Researcher: A phenylalanine on a target loop, nestled against a nanobody's framework, marks this site on the probable Ran guanine nucleotide release factor of Dictyostelium discoideum.

The target is: MSETFEKRQLYGGAIEIDIPRRFIDVTSYRHIPDHQELFSDEKSDQSVIIELNEFQDHISNANAIKHHYEVLVEDAGISTDKSVILNFRELTQAEMPNFDASIPKYVLLAQQKIAKFNETAENTINIYMALVRLEKSKTDLLITFNEAIALAPTSSSVAVVQNLTPSNDQSKSEQLFLTMLKSFKIKDYSLFVHN

The starting nanobody is: QVQLVESGGGLVQPGGSLRLSCAASGFNFSNIFMNWVRQPPGKGLEWVSDIDGSGGETTYVDSVEGRFTIIRDNDKKMVYLQMTSLKTEDTAVYYCAKDNPNFSPGFFEHEGQGTQVTVSS

Backbone model:
């Protein structure tokens, strides 16, 4: 199915990204921390998050995306047996063409098993994470796409996601994420001055 | 591992007050939205209130706004629900819940058994 994308202006217009229209800006109904932009589609239990995090200068470029994922897991209190990194690699210049080629860029795919509130049934959640290391701006930029892909029969998410089953070696969800990354553009680097 | 332990419930008359407590551990408490949700007898879960990581922003379901106050203490890793002007329709099991920061609101996680509030004359 083709998605209808909408160009989104983030951080007062300093950043642009194309995100499917079905994702709603969460700030319209909830306070979101100033370093984050959050979009969600409640019909599919999917979300897209952009984060401006402090540059982790003690971690090598090759290890940085794994480090950021592990911090996410620890902060959320997710047990190590409920989270697995499936793959990570460097992004090509063509995959994020709006950054200079010298900027380190990575992508990671992970899975988590999470039960919704008051349920013992666990959902399998795919997590696609991209990291762009903006050392001069003292920023590790994260872009994360979350999707529920497999549900326990008693999960309250079953009615929402029953038709979101990956069916081949290259999923629609990965292509969706890469399409969003390709569109990602920083228009105004003065966004990072407070570092 | 995440633990959320609710307490402070009880039997109270209409117009009365209660303060619920939630002790949290096993996650980065100060970065996570915390919620109160309730389950009235024979009904599904109803979201009641949330509070952001800093404690600076709170929201409430319309039926409790002005009567309930959510408060957090990040040093003690505690969330409270101060309830006043209680009504019989506030009778429920109350749960605290943490957000999952990577999902839309309403994708809560909890580990506690809740605390019973009964409002009856």
């Amino acid at each position: 199915m083709s998605e209808t994308f909408e160009k989104r202006q983030l951080y007062g217009g300093a950043i642009e990204i194309d995100i499917p229209r079905r994702f709603i800006d969460v700030t319209s109904y909830r306070h979101i921390p100033d370093h984050q932009e959050l979009f969600s589609d409640e019909k599919s239990d999917q979300s897209v998050i952009i984060e401006l995090n402090e540059f982790q200068d003690h971690i090598s470029n090759a290890n940085a995306i794994k480090h950021h994922y592990e911090v996410l897991v620890e902060d959320a209190g997710i047990s190590t047996d409920k989270s697995v990194i499936l793959n990570f690699r460097e992004l090509t210049q063509a995959e994020m063409p709006n950054f200079d080629a010298s900027i380190p860029k990575y992508v990671l795919l992970a899975q988590q098993k999470i039960a919704k509130f008051n349920e013992t049934a666990e959902n399998t959640i795919n997590i696609y994470m991209a990291l762009v290391r903006l050392e001069k701006s003292k920023t590790d930029l994260l872009i994360t796409f979350n999707e529920a892909i497999a549900l326990a029969p008693t999960s309250s998410s079953v009615a929402v996601v029953q038709n979101l089953t990956p069916s081949n070696d290259q999923s629609k969800s990965e292509q969706l994420f890469l399409t969003m990354l390709k569109s990602f553009k920083i228009k105004d680097y003065s966004l990072f001055v407070h570092n | 591992q995440v633990q959320l332990v609710e307490s402070g419930g009880g039997l109270v008359q209409p117009g009365g007050s209660l303060r619920l407590s939630c002790a949290a551990s096993g996650f980065n408490f100060s970065n996570i939205f915390m919620n109160w949700v309730r389950q009235p007898p024979g009904k599904g879960l109803e979201w009641v209130s949330d509070i952001d990581g800093s404690g600076g922003e709170t929201t409430y379901v319309d039926s409790v706004e002005g009567r309930f106050t959510i408060i957090r203490d990040n040093d003690k890793k505690m969330v409270y629900l101060q309830m006043t002007s209680l009504k019989t329709e506030d009778t429920a099991v109350y749960y605290c819940a943490k957000d999952n920061p990577n999902f839309s609101p309403g994708f809560f996680e909890h580990e506690g058994q809740g605390t019973q509030v009964t409002v009856s004359s």

How do they meet?

Modeller: Every structure and outcome here is computed, not measured. Numbering runs sequentially along each chain, without an antibody scheme. That phenylalanine, target F117, lies against binder V37, L45, Y95 and F108. Target R30 forms salt bridges with binder D50 and D99, target D75 hydrogen-bonds to binder N28, and the binder's long CDR3 loop crosses strands rich in isoleucine.

Researcher: In the first trial, would the binder swaps E57G/N100Y/F103L hurt how it sticks to the target?

Modeller: No, the prediction is no real effect, so the start remains the best design so far. Binder Y100 reaches target I78, Q112 and I114, where asparagine only grazed I114. But L103 loses target I125, and G57 nearly lets go of target H31. Gains and losses may cancel.

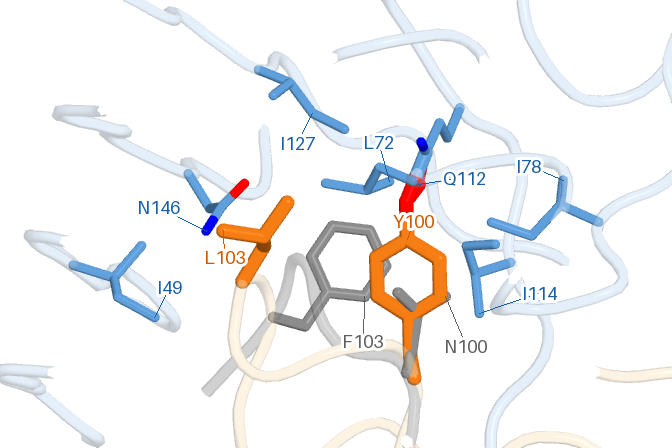
F103L and N100Y near target I78, Q112, I114 and N146, with the old binder laid onto the new pose, old side chains gray, new ones orange and target residues blue. Here and below, any dashes link polar atoms that lie close in one sampled model; the description keeps to bonds found in a majority of the models.

Researcher: Suppose D99W/N102Q were present. Would this become a poorer binder?

Modeller: No, it is predicted to be about as good, and neither swap is kept. Binder W99 trades the salt bridge for packing against target R30, I32 and L38. Q102 gains a hydrogen bond to target E51 but loses the backbone bond to S47. The pose shifts, apparently to a comparable fit.

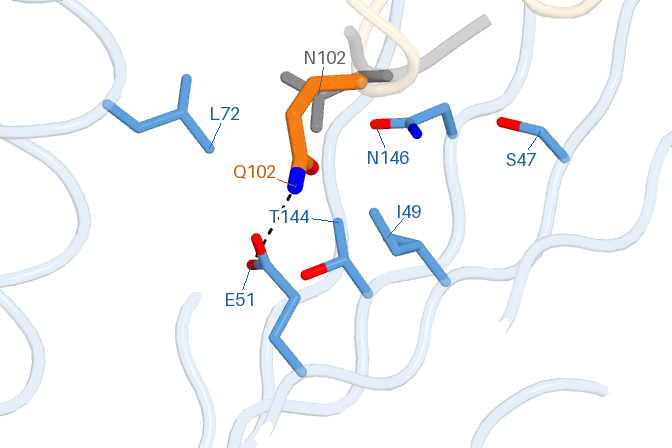
N102Q among target S47, I49, E51, L72 and N146.

Researcher: Does N100Y/N102F reduce the binder's affinity?

Modeller: No, it raises predicted affinity, and both swaps carry forward. Binder F102 keeps a backbone bond to target N146, while its ring settles among Y69, L72, V73, I78, Q112 and I127, a largely oily pocket that asparagine is poorly suited to fill. Y100 again covers target I78 and I114 and hydrogen-bonds to Q112. Since that tyrosine brought no net gain in the first trial, F102 is the likelier cause, though it is not isolated.

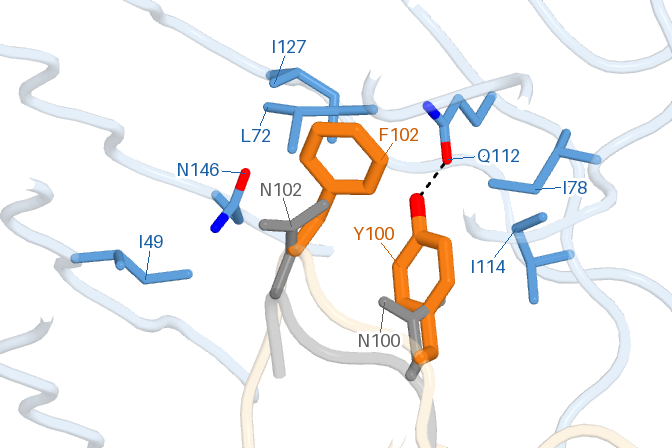
N102F and N100Y beside target L72, I78, Q112, I114 and I127.

Researcher: Would F33T/Y100L/P105Y hurt that design's hold?

Modeller: Yes, it's predicted to hurt badly, and the swaps are dropped. Beforehand, binder F33 rests on target H31 and P33, Y100 bonds to target Q112, and P105 lies against target V26 and R30. Afterwards the binder cannot be placed reliably, so there are no new contacts to interpret. Replacing rigid proline with bulky tyrosine might disrupt the loop, but that is conjecture.

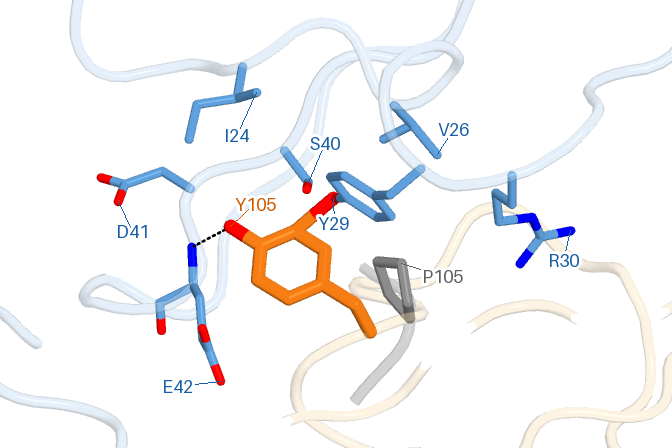
P105Y near target V26, Y29, R30 and S40.

Researcher: Suppose T58Y/F102I were present. Would the binder be poorer?

Modeller: Yes, poorer in the prediction, so both are discarded. Binder I102 still touches target L72 and I127 but misses Y69, V73, I78 and Q112. Y58 only brushes target H31, where threonine had no stable contact. The shorter, branched isoleucine probably underfills the pocket, suggesting that being hydrophobic is not enough.

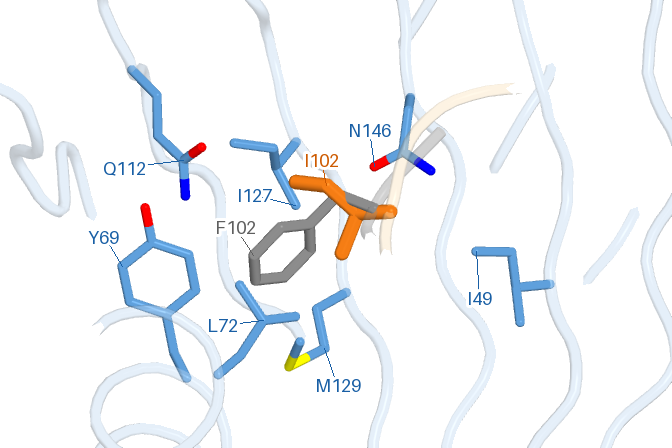
F102I among target Y69, L72, Q112, I127 and N146.

Researcher: Does E57Q/T58Q/F108Y reduce affinity?

Modeller: Yes, computed affinity falls, and nothing is kept. The swapped residues hardly explain it: binder 57 still touches target H31, 58 stays free, and 108 keeps its packing and backbone bond with target F117. Elsewhere, binder N35 loses a hydrogen bond to target R30, which may contribute.

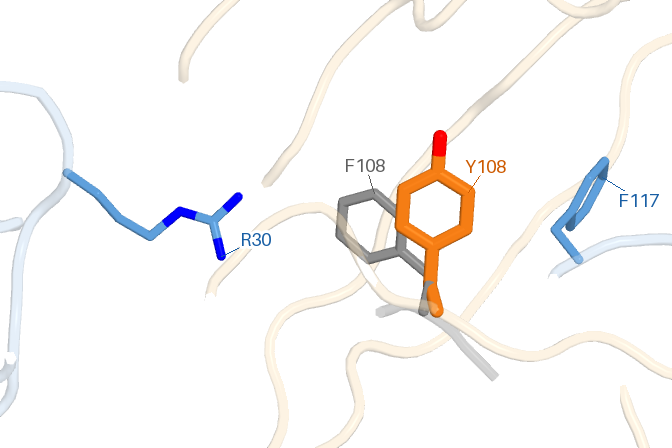
F108Y with target R30 and F117.

Researcher: Would N28K/N35E/G106Q hurt binding?

Modeller: Yes, it's expected to, so the best design so far stands. Binder E35 turns a hydrogen bond with target R30 into a salt bridge, and Q106 gains a bond to target D45. However, K28 loses the backbone bond to target D75, the pose shifts, and binder V2, F27 and L45 leave target G77, A76 and F117, respectively. Attractive new polar pairs may not repay a disturbed fit.

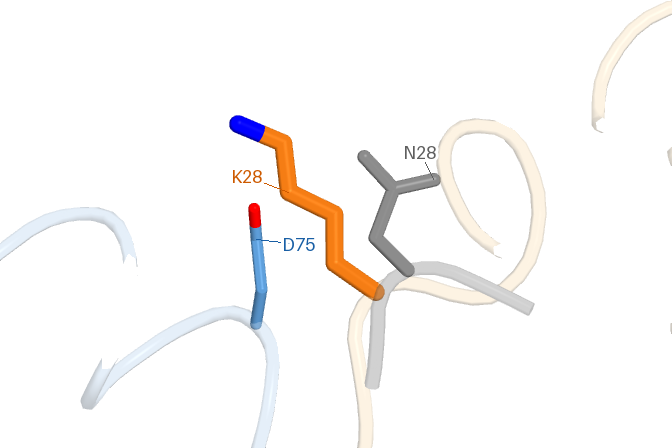
N28K beside target D75.

Researcher: Suppose the binder carried N31R/F33G/F103L. Would it be poorer?

Modeller: No, it is predicted to be far better, and all three carry forward. Binder N31 only skimmed target D75, whereas the long, positive R31 forms a salt bridge with that helix residue. G33 gives up the ring's contacts with target H31 and P33. L103 keeps target I125 and adds Q46 and N146. The salt bridge is a plausible cause, but less bulk at 33 or a better fit at 103 could share the credit.

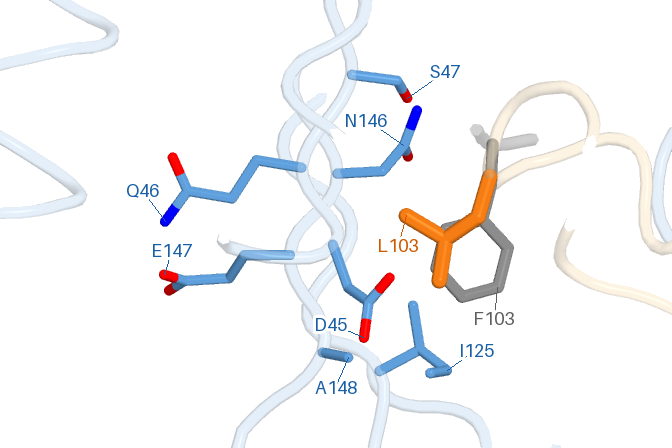
F103L near target Q46, I125 and N146.

Researcher: Does N28T/G53S/G56S lower affinity?

Modeller: No, modelled affinity stays about level, and the swaps are set aside. Binder T28 holds target D75 just as asparagine did. Where the glycines had no lasting contacts, S53 grazes target P33 and S56 hydrogen-bonds to target H31. Binder D50 loses its salt bridge with target R30, perhaps offsetting those additions.

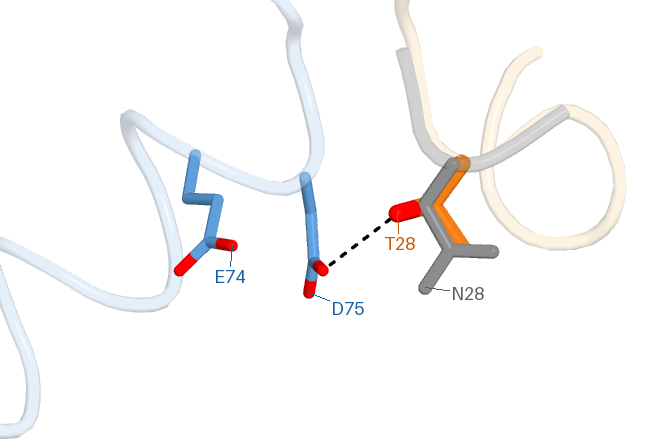
N28T beside target E74 and D75.

Researcher: Would Y100N/F107G hurt how it sticks?

Modeller: No real effect is predicted, and the best design so far is unchanged. Binder N100 gives up the hydrogen bond to target Q112 and most of the tyrosine's packing, while G107 loses target K116 and N123. Binder I32 and P101 gain contacts with the target helix, which may compensate. Both rings seem less essential than their contacts suggest.

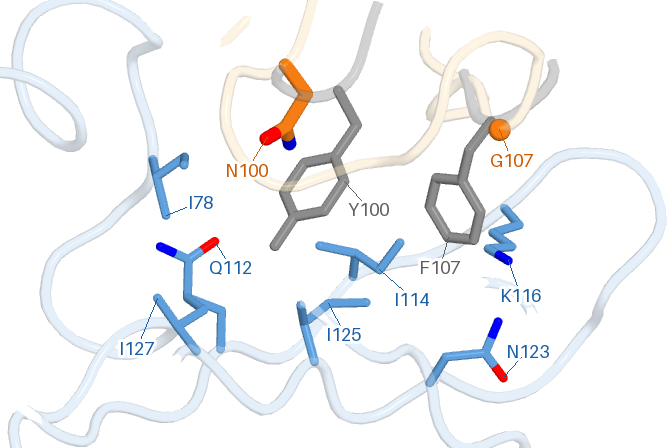
Y100N and F107G near target I78, Q112, I114, K116 and N123.

Researcher: Suppose N28T/Y100N/E109D were present. Would binding be poorer?

Modeller: No, it is expected to be about as good, so these are not adopted. Binder T28 preserves the bonds to target D75, N100 again makes only glancing contact, and the shorter D109 just reaches target I114 and A115, where glutamate lay against I114. Again the design appears to tolerate losing the tyrosine.

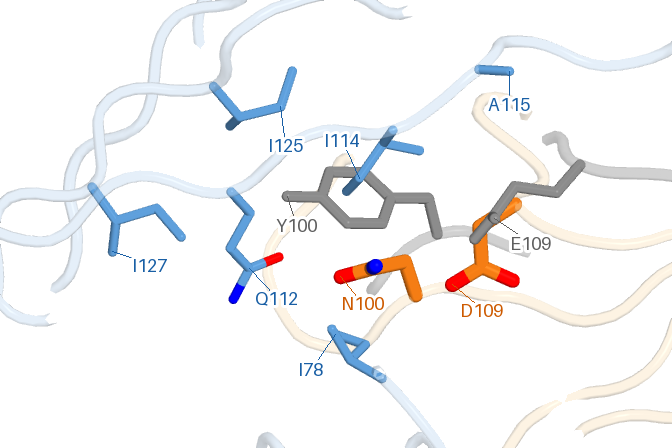
Y100N and E109D near target I78, Q112, I114 and A115.

Researcher: Does N28T/E57G/E109D reduce affinity?

Modeller: No, it raises predicted affinity, making this the best design so far. Binder T28 retains the bonds to target D75, while G57 and D109 draw back from target H31 and I114. Elsewhere, binder I32 gains packing with target A76, and F108 gains it with target F117 as H110 loses it. These contacts don't clearly explain the gain, and each swap has also appeared in a neutral trial.

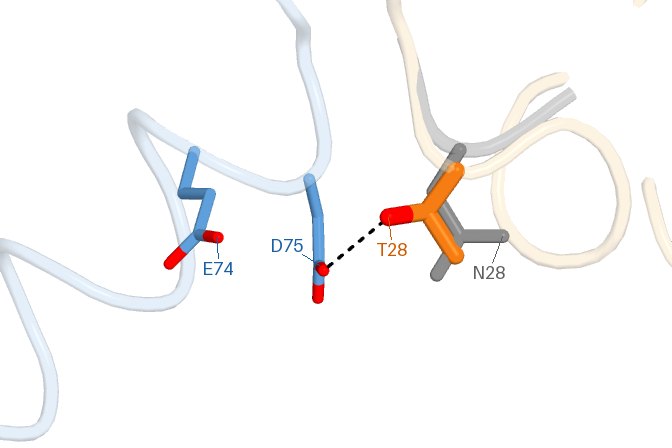
N28T with target E74 and D75.

Researcher: Would G53S/G56S/S104G hurt its hold?

Modeller: No, the predicted hold is much the same, and none is retained. Like the glycines before them, binder S53 and S56 find no steady partner. G104 loses the serine's hydrogen bond to target S40. That bond may be worth little, since water can satisfy both hydroxyls.

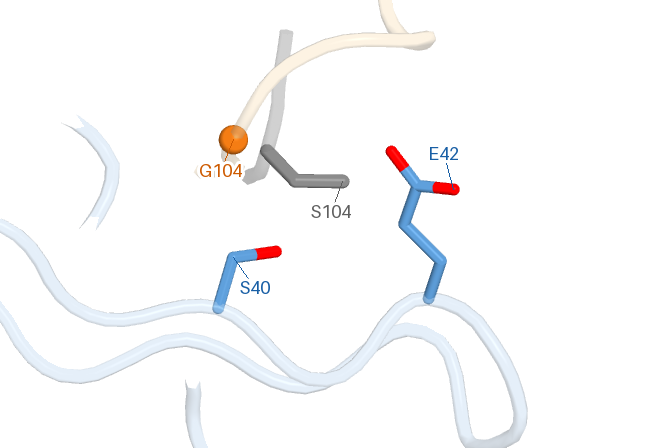
S104G near target S40 and E42.

Researcher: Suppose G33Y/N35D/Y100N were present. Would it be a poorer binder?

Modeller: Yes, a poorer one by prediction, so these are dropped. Binder Y33 reaches target R30, P33 and the backbone of H31, where glycine only brushed R30. D35, like asparagine, scarcely meets R30 despite its charge. N100 sheds the tyrosine's contacts, binder F102 loses its backbone bond to target S47, and L103 leaves target N146. Since Y100N was tolerated earlier, bulk at 33 or charge at 35 may be unsettling the loop.

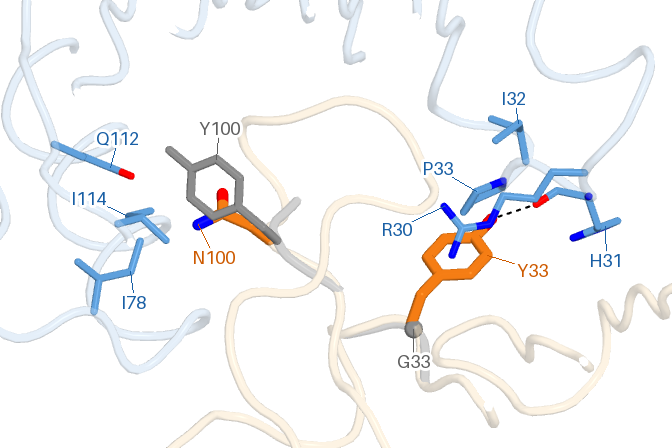
Y100N and G33Y with target R30, H31, P33, I78, Q112 and I114.

Researcher: Which design is best overall?

Modeller: The one carrying N28T/N31R/F33G/E57G/N100Y/N102F/F103L/E109D. It is predicted to bind far better than the start, with a confidently modelled interface.

Its sequence is: QVQLVESGGGLVQPGGSLRLSCAASGFTFSRIGMNWVRQPPGKGLEWVSDIDGSGGGTTYVDSVEGRFTIIRDNDKKMVYLQMTSLKTEDTAVYYCAKDYPFLSPGFFDHEGQGTQVTVSS

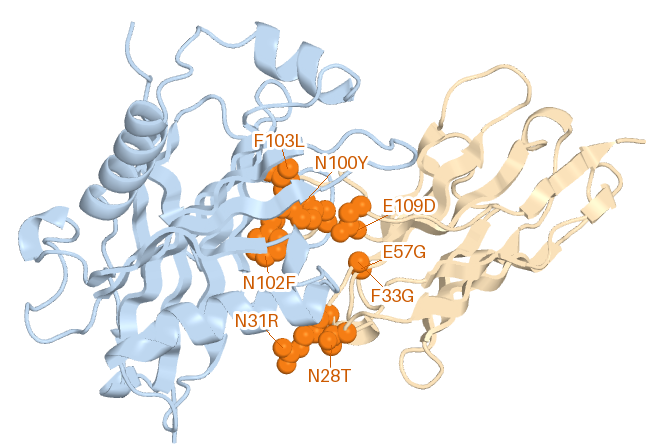
The whole final complex, with the target pale blue, the binder pale orange and side chains that differ from the start as orange spheres.

Researcher: What does this target want from a binder?

Modeller: The predictions favor an aromatic ring at binder 102, filling the pocket of target L72, I78 and I127 while its backbone bonds to S47 and N146. They favor arginine at 31 facing target D75, together with glycine at 33 and leucine at 103. Because the swaps came in groups, these assignments are inferences.

The favored designs also keep asparagine or threonine at 28 bonded to target D75, acids at 50 and 99 facing target R30, proline at 105, and hydrophobic V37, L45, Y95 and F108 around target F117. Binder 100, 104 and 107 look more forgiving.

The predictions argue against isoleucine at 102, and for caution with lysine at 28, an acid at 35, or tyrosine at 33, 105 or 108, all seen only in losing combinations. Extra polar contacts around target H31 bring no evident reward, so filling the pocket and preserving the backbone bonds appear to matter more.